# A minibinder against an Anaerostipes Spo0A homolog

Target, the stage 0 sporulation protein A homolog from Anaerostipes: MYTIMVIDDDESIGNMEQEVLESKGYLVQRAFSGTEALLLLQQKRPVLILLDLMLPGMSGEKLLPQIRGIPIIVVSAKTDADSKVNLLLGGAVDYLTKPFDTKELLARINIRLRESMRTTEFSIYNYGELNIDETSRKVSLEEKTVILTRTEFAIFKLLVQNPGQVIAKSVLLDRISLDTPDCTENSLKTHISHLRGKLREISGKEYVESAGYKIVD

Starting binder, 91 residues: SRVAQRVIRIVQYLPGVPITDEDKKIYTRGLLPSGIIDKNVTFTKEQMKKIYKAFKKLYKKYEKSDDEFQQYMAYDLKEILKELKKEIKNA

Backbone model:
Amino acid sequence: MYTIMVIDDDESIGNMEQEVLESKGYLVQRAFSGTEALLLLQQKRPVLILLDLMLPGMSGEKLLPQIRGIPIIVVSAKTDADSKVNLLLGGAVDYLTKPFDTKELLARINIRLRESMRTTEFSIYNYGELNIDETSRKVSLEEKTVILTRTEFAIFKLLVQNPGQVIAKSVLLDRISLDTPDCTENSLKTHISHLRGKLREISGKEYVESAGYKIVD
Amino acid sequence: SRVAQRVIRIVQYLPGVPITDEDKKIYTRGLLPSGIIDKNVTFTKEQMKKIYKAFKKLYKKYEKSDDEFQQYMAYDLKEILKELKKEIKNA
């Protein structure tokens, strides 16, 4: 069962939100302040948070950046465009103005849950028989596993995205510079050597060819 | 009730509430097996008086604290104490 946290000091609004969510099969955790929300989040993490900004003590704006890895829909009476932009830049995935339509609330929850689940699914993918977990930088073949460094994974990912293509060193350095800004031409050769060795360790074959940099099946 | 839910949450999850383990069972009885707090739970007048004393002691400790979390919790405790006092008077 999916748990949604409702963080709202207003008992009437929170009760209505809870009833609507429970009617759709969600479990609902209530918090009446930002501090209460932080206590609950140390215990169990909901799949989504409905956050009112007008909280006593710790404001919703103060609370919002302290919550990571959970989609947050802000539900607020504020309507101005600057507030919406600031909340999205602060990490909210959506914004809903009070008073709201319960059908709209449920639709926005569904959309943001699907997006959250899709992002998790896309962090795990395959290249041939290799299973790739982007979050942990883990590459597996059957029961054998290697963990790549940040730089090794950046190189590997670029090669996997361009299968069968020879990629020059200068192009590799340019394309991975955002992920590994400290990578130099000399260190690139070392990282590729380590990557090649790790892939051979789990597979017994050469995935990264020596003539130009490309990945093969 | 709202105040009962807040009491249960604090007693269950905040370390250092100055009550006995026996009393803790009383003030967490609204916690459902799912981990959700029963919104219909209420406390007797004597139970509210007892937890009021414990929360007031904790409030006085936290309002003097340098810790940011304890300062925010002090604000919550102050509001809960006001709610408890009102409920005790009306019970």
């Amino acid at each position: 069962m999916y748990t949604i946290m409702v963080i709202d000091d207003d008992e009437s609004i929170g009760n209505m939100e809870q009833e609507v969510l429970e009617s759709k099969g969600y479990l609902v955790q209530r918090a009446f302040s930002g501090t209460e929300a932080l206590l609950l989040l140390q215990q169990k993490r909901p799949v989504l948070i409905l956050l009112d900004l007008m909280l006593p003590g710790m404001s919703g704006e103060k609370l919002l950046p302290q919550i990571r890895g959970i989609p947050i829909i802000v539900v607020s009476a504020k309507t101005d465009a600057d507030s919406k932009v600031n909340l999205l830049l602060g990490g909210a995935v959506d914004y809903l103005t009070k008073p709201f339509d319960t059908k709209e609330l449920l639709a926005r929850i569904n959309i943001r849950l699907r997006e959250s689940m899709r992002t998790t699914e896309f962090s795990i993918y395959n290249y041939g028989e290799l299973n790739i977990d982007e979050t942990s930088r883990k590459v597996s073949l059957e029961e054998k596993t290697v963990i790549l460094t940040r730089t090794e994974f950046a190189i590997f990912k670029l090669l996997v995205q361009n299968p069968g293509q020879v990629i020059a060193k200068s192009v590799l350095l340019d394309r991975i510079s955002l992920d590994t800004p400290d990578c130099t031409e000399n260190s690139l050769k070392t990282h590729i050597s380590h990557l090649r060795g790790k892939l051979r360790e789990i597979s017994g074959k050469e995935y990264v060819e020596s003539a130009g940099y490309k990945i093969v099946d | 009730s709202r105040v009962a839910q807040r009491v249960i949450r604090i007693v269950q999850y905040l370390p250092g509430v100055p009550i006995t383990d026996e009393d803790k069972k009383i003030y967490t009885r609204g916690l459902l097996p799912s981990g959700i707090i029963d919104k219909n739970v209420t406390f007797t007048k004597e139970q509210m008086k007892k937890i009021y004393k414990a929360f007031k002691k904790l409030y006085k400790k936290y309002e003097k604290s340098d810790d940011e979390f304890q300062q925010y919790m002090a604000y919550d405790l102050k509001e809960i104490l006001k709610e408890l006092k009102k409920e005790i008077k009306n019970a």

The site centres on target Phe32 through Leu40, where hydrophobic side chains surround the polar Ser33, Thr35 and Glu36. Binder helix 1 covers Phe32, Glu36 and Leu40 and reaches Asp9. Binder helix 4 lies across Thr35, Leu38 and Leu39 and extends to the target's Pro56–Met58 loop and Lys62. Every structure and binding outcome here is computed, and none is measured.

## Helix 4 and the loop after helix 1

Trial 1 is L14Y+M73T. Binder Leu14 and Met73 both rest against target Leu39, and Met73 also meets Thr35. Computed for this pair: much weaker binding than the starting design. Tyr14 still reaches Leu39, but Thr73 only grazes Thr35, and helix 1 loses contacts with target Asp9, Phe32 and Glu36. Threonine may be too short to replace methionine, though either mutation could be responsible.

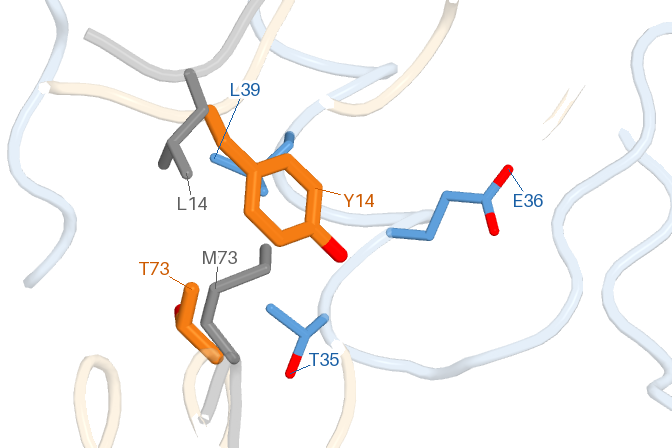
L14Y+M73T with the old binder laid onto the new pose, showing old side chains in gray, new ones in orange, and target Thr35, Glu36 and Leu39 in blue. In every panel, a dashed line is a polar contact in that particular model; the discussion ignores those that don't recur across predictions.

Trial 2, G16N+K61E, changes binder Gly16 and Lys61, neither in steady contact with the target. In this variant, the binder's predicted hold is about the same. The new residues also stay clear of the target. Binder Arg9 loses its salt bridge to target Glu36 at no evident cost, and the starting design is kept.

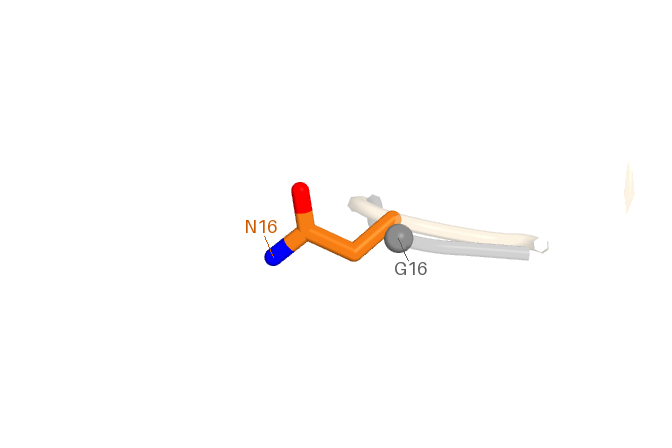
G16N, with no target residue near enough to draw.

Trial 3, E68R, reverses the charge of binder Glu68, which forms a salt bridge with target Lys62. Following the mutation, predicted binding is sharply reduced. The binder can no longer be placed reliably, plausibly because an attraction has become a repulsion between positive side chains.

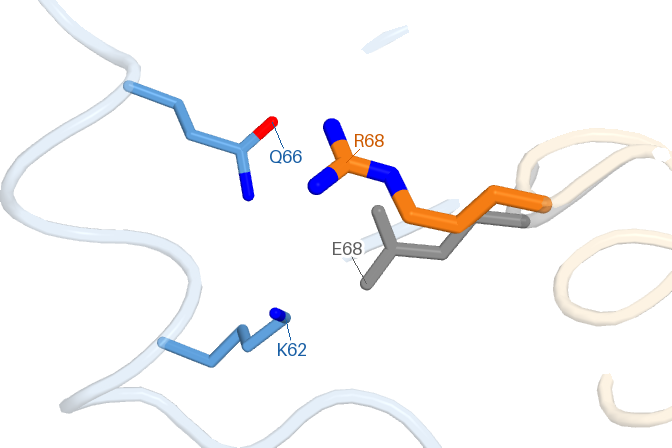
E68R overlaid on the earlier pose, beside target Lys62 and Gln66.

Trial 4 is D76N. Binder Asp76 hydrogen-bonds to target Ser33 while sitting near the like charge of Glu36. The amide, as modeled, appears to impair binding severely, and no dependable pose emerges. Removing the charge might have eased repulsion, but the carboxylate seems to matter more, perhaps as a stronger hydrogen-bond acceptor.

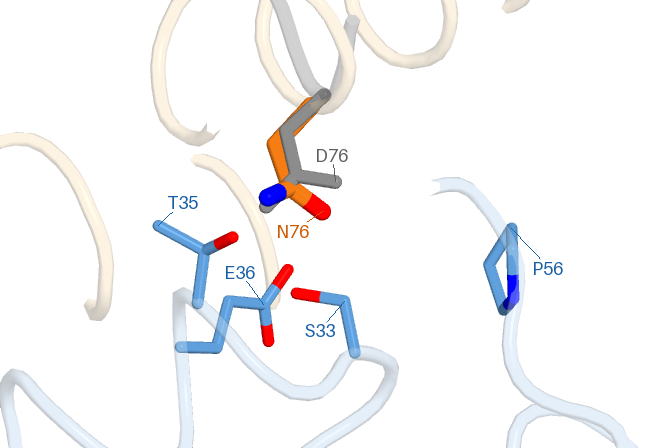
D76N overlaid on the earlier pose, with target Ser33, Thr35, Glu36 and Pro56.

## The contact faces of helices 1 and 4

Trial 5 is Y13K+Y72K. Binder Tyr13 lies against target Leu40 and Gln43, and Tyr72 against Gly57, Met58 and Lys62. The computed result is far weaker binding, with the binder's position uncertain. Lysines lack the rings' broad packing surface, and one would sit near target Lys62, but the two effects cannot be separated.

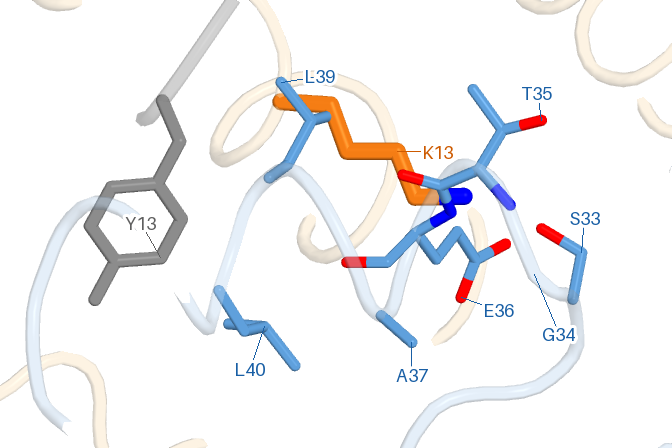
Y13K overlaid on the earlier pose, with target residues including Glu36, Leu39 and Leu40.

Trial 6, Y13R+M73L, replaces the same binder Tyr13 along with Met73, which covers target Thr35 and Leu39. This variant's predicted hold is much weaker, and no clear binding mode is found. A charge beside target Leu40 could be costly, as could a branched residue where flexible methionine fits.

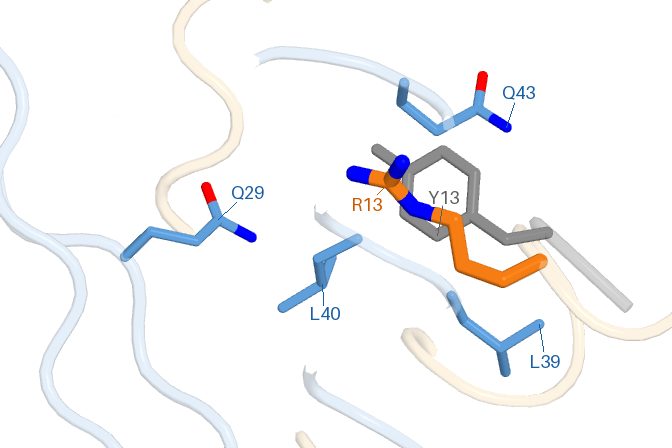
Y13R overlaid on the earlier pose, near target Gln29, Leu39, Leu40 and Gln43.

Trial 7 is R6H+L14K. Binder Arg6 lies along target Phe32 and forms a salt bridge with Glu36, while Leu14 touches Leu39. After these mutations, modeled binding falls steeply, leaving no trustworthy pose. Histidine is shorter than arginine and mostly neutral, and lysine brings charge to a hydrophobic contact, so either may contribute.

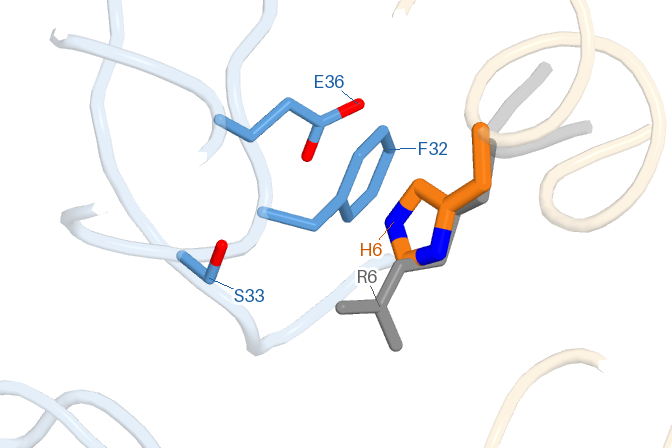
R6H beside target Phe32, Ser33 and Glu36.

Trial 8, D76L, puts a hydrophobic residue in place of binder Asp76, the partner of target Ser33. In the model, this appears to impair binding greatly. The complex is too uncertain to show new contacts, but leucine cannot make the side-chain hydrogen bond, and the result again suggests a need for the carboxylate.

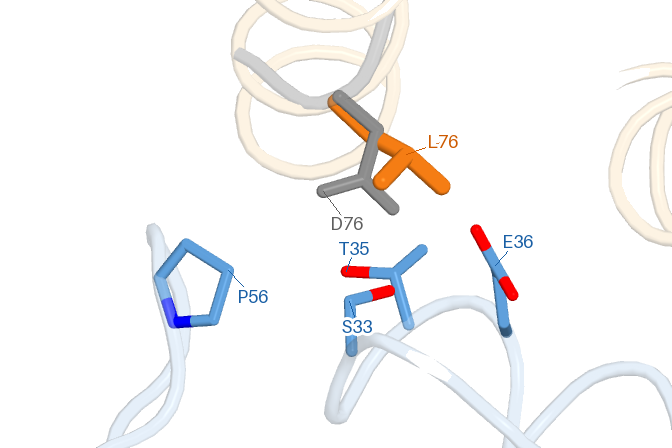
D76L overlaid on the earlier pose, with target Ser33, Thr35, Glu36 and Pro56.

## The loop beside the target's strand

Trial 9 is I36L, at a binder loop residue that touches target Gln29. Computed for I36L: essentially unaltered binding. Leu36 keeps that contact and adds target Leu27, so this edge seems to accept either isomer. The starting design remains the best design so far.

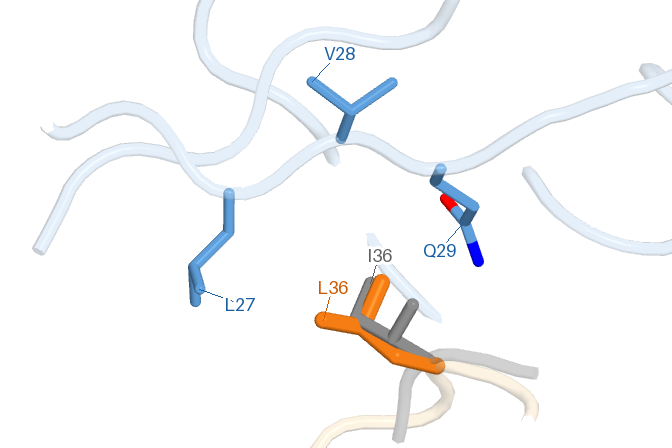
I36L against target Leu27, Val28 and Gln29.

Trial 10 is S34D+K61E. Neither binder Ser34 nor Lys61 has a steady partner on the target. In this variant, the predicted hold is stronger, and both mutations carry forward. Asp34 forms a salt bridge with target Lys44 and a backbone hydrogen bond with Gln29, while binder Asp76 gains a hydrogen bond to target Thr35. Since Glu61 makes no steady contact and belongs to the neutral pair in trial 2, S34D is the likelier cause, although it is never tested alone.

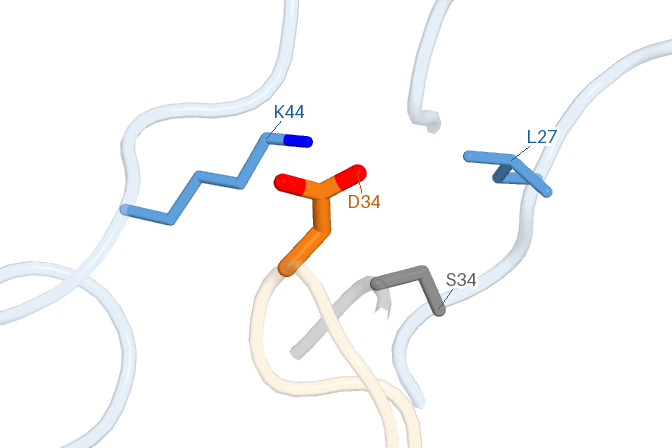
S34D with the old binder laid onto the new pose, near target Leu27 and Lys44.

## Around target Phe32 and Glu36, and along helix 4

Trial 11 is R9A+F69Q. Binder Arg9 hydrogen-bonds to the backbone of target Arg30, pairs with Glu36 and leans on Leu40. Binder Phe69 covers target Thr35, Leu38 and Leu39. Following both mutations, predicted binding is enhanced, making this the best design so far.

Ala9 retains the Leu40 contact, and Gln69 merely brushes target Met58. Binder Ile10 now meets target Leu39, Gln12 hydrogen-bonds to Gln43, and Tyr13 bonds to the Leu39 backbone. Meanwhile binder Tyr13, Leu14 and Asp34 lose their respective contacts with Leu40, Leu39 and Lys44. A smaller residue at position 9 may let helix 1 settle differently, but the contacts alone do not explain the gain.

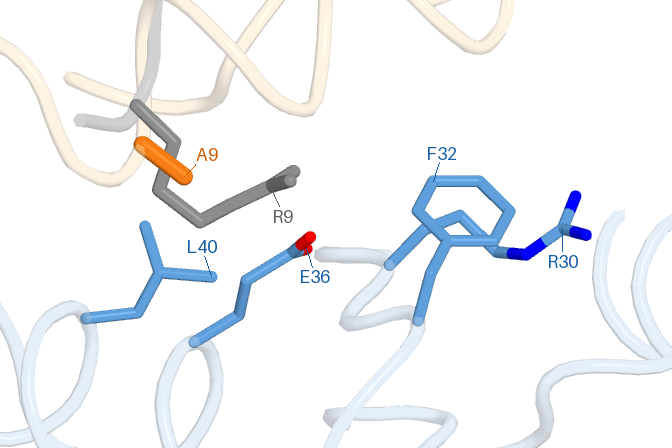
R9A with target Arg30, Phe32, Glu36 and Leu40.

Trial 12, R6H+E68Q, alters binder Arg6, which contacts target Phe32 and Glu36, and binder Glu68, the partner of Lys62. The calculation gives much weaker binding than the best design so far. His6 touches Glu36 without a salt bridge, and Gln68 scarcely reaches Lys62. Binder Arg2 and Gln5 also let go of target Asp9 and Phe32, respectively. The lost charge pairs probably outweigh new packing by binder Ala9 and Asp76, though each mutation's share is unknown.

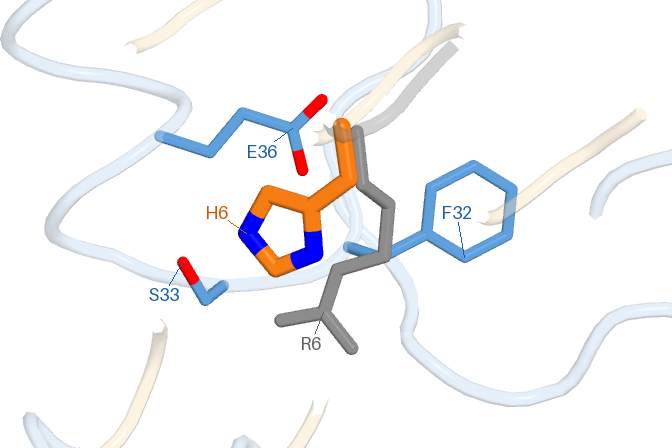
R6H near target Phe32, Ser33 and Glu36.

Trial 13 is R2Y+R6L. Binder Arg2 forms a salt bridge and a backbone hydrogen bond with target Asp9 and touches Glu11 and Phe32, while Arg6 spans Phe32 and Glu36. The variant's modeled hold is far weaker, with no reliable placement. Both replacements could in principle pack against phenylalanine, so the acidic residues around it likely call for positive charge.

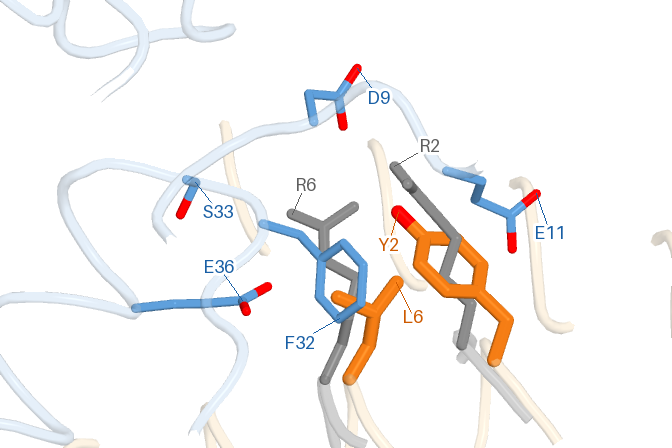
R2Y+R6L overlaid on the earlier pose, with target Asp9, Glu11, Phe32 and Glu36.

Trial 14 applies D76N to the current best design, where binder Asp76 still bonds to target Ser33 near Glu36. After the mutation, computed binding is again greatly reduced and the pose is unresolved. The same outcome in two backgrounds supports a local preference for aspartate.

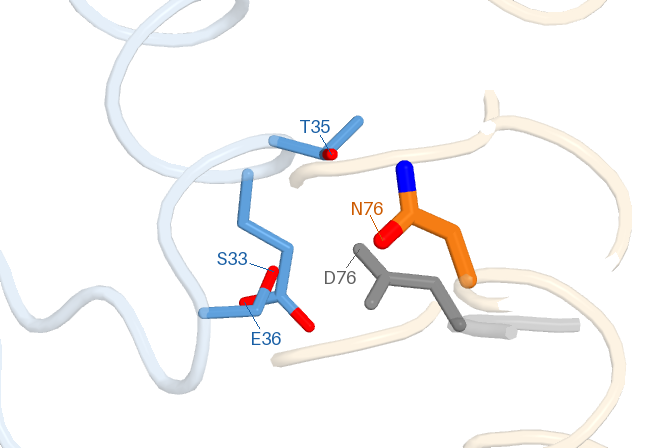
D76N overlaid on the earlier pose, beside target Ser33, Thr35 and Glu36.

## The patch at target Thr35 and Leu39

Trial 15, Q69F, returns phenylalanine to binder position 69, where glutamine only skims target Met58. The modeled reversion appears to enhance binding, and it carries forward. The ring again covers target Thr35, Leu38 and Leu39, probably burying them better than a polar amide can. Binder Tyr13 regains target Leu40, and Leu14 and Met73 regain Leu39, while the helix 1 contacts acquired in trial 11 fade.

This design differs from that of trial 10 only by R9A. The gain in trial 11 therefore appears to come from alanine, with F69Q a cost hidden inside the pair.

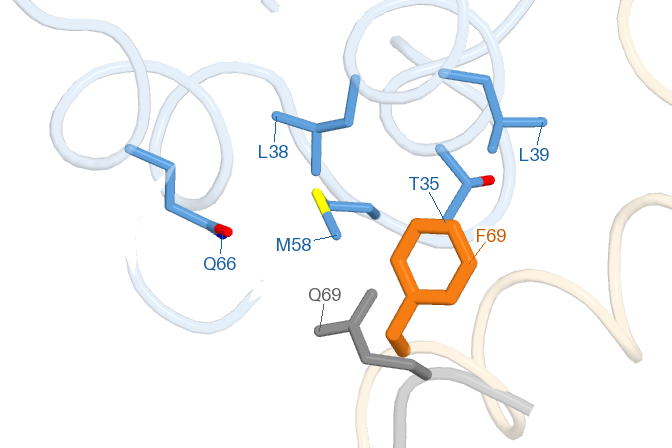
Q69F with target Thr35, Leu38, Leu39 and Met58.

Trial 16 is I10M+D76H. Binder Ile10 has only marginal contact with target Leu39, while Asp76 hydrogen-bonds to both Ser33 and Thr35. Computed for the pair: far weaker binding, without a credible pose. A histidine ring may fit poorly between the two hydroxyls, consistent with the other Asp76 replacements, but Met10 could also contribute.

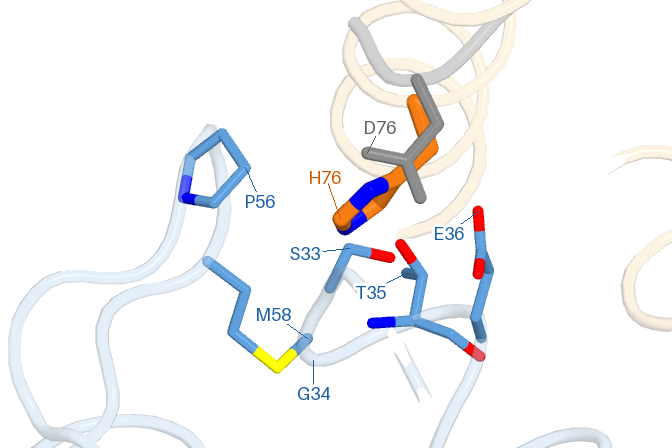
D76H overlaid on the earlier pose, with target residues including Ser33, Thr35 and Glu36.

Trial 17, M73I, changes only binder Met73, which rests on target Thr35 and Leu39. In this variant, the predicted hold is weaker. Ile73 loses Leu39 and hardly meets Thr35, although binder Tyr13 picks up Leu39 and Tyr72 hydrogen-bonds to target Lys62. Methionine's long, unbranched chain seems to matter, which also fits the threonine and leucine variants.

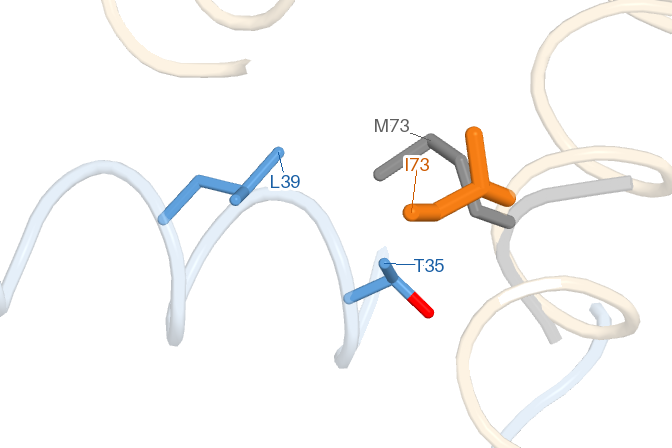
M73I beside target Thr35 and Leu39.

Trial 18, F69M, replaces the binder ring that covers target Thr35, Leu38 and Leu39. Following the mutation, predicted binding is reduced. Met69 contacts target Met58 instead. Binder Ile10 and Tyr13 take over Leu39 from Leu14, and Tyr13 leaves target Leu40. As with glutamine, a flexible chain seems unable to match the ring's coverage, even when it is hydrophobic.

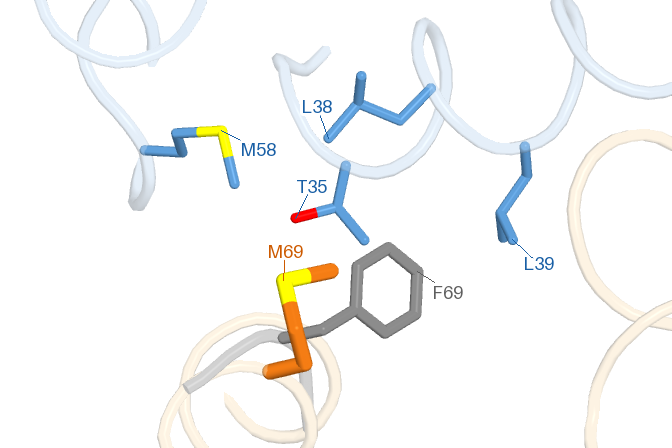
F69M with target Thr35, Leu38, Leu39 and Met58.

## The whole interface

The best design overall comes from trial 15 and carries R9A+S34D+K61E. It is predicted to bind far better than the starting design, in a confidently modeled pose.

Final binder: SRVAQRVIAIVQYLPGVPITDEDKKIYTRGLLPDGIIDKNVTFTKEQMKKIYKAFKKLYKEYEKSDDEFQQYMAYDLKEILKELKKEIKNA

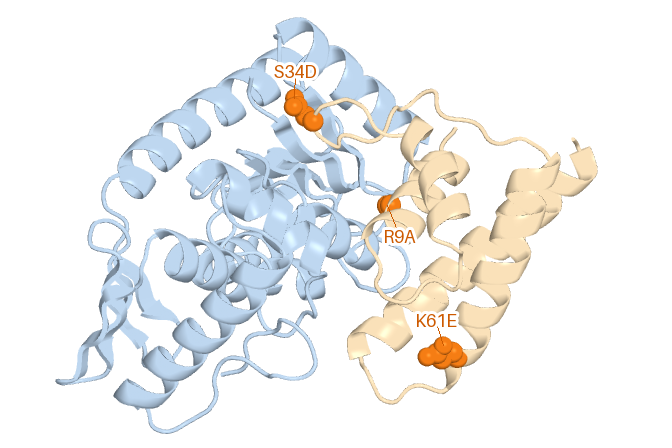
The final complex, with the target in pale blue, the binder in pale orange and the side chains changed by R9A+S34D+K61E as orange spheres.

The predictions favor a binder that covers target Thr35, Leu38 and Leu39 with an aromatic ring at position 69 and a long, unbranched methionine at 73. Beside them, binder Asp76 hydrogen-bonds to target Ser33 and Thr35. Binder Arg2, Arg6 and Glu68 supply opposite charges for target Asp9, Glu36 and Lys62, and binder Tyr13, Leu14, Tyr72 and Tyr75 extend the packing. Single mutations support the choices at 68, 69, 73 and 76. The evidence for 2, 6, 13, 14 and 72 comes from pairs, and 75 is untested.

At binder position 9, the predictions prefer small alanine to arginine, despite arginine's richer contacts. Aspartate at 34 is favored in combination with Glu61, though its salt bridge to target Lys44 does not persist. In the final model it lies against target Leu27, while binder Ile37 makes a backbone hydrogen bond with target Gln29 and binder Lys39 pairs with target Glu22.

The predictions argue against replacing Asp76 even with its amide, putting a positive charge opposite target Lys62, or using shorter branched residues at 73 or flexible chains at 69. On the evidence of paired mutations, they also disfavor removing the arginines at 2 and 6 and placing charged residues at the packing positions 13, 14 and 72.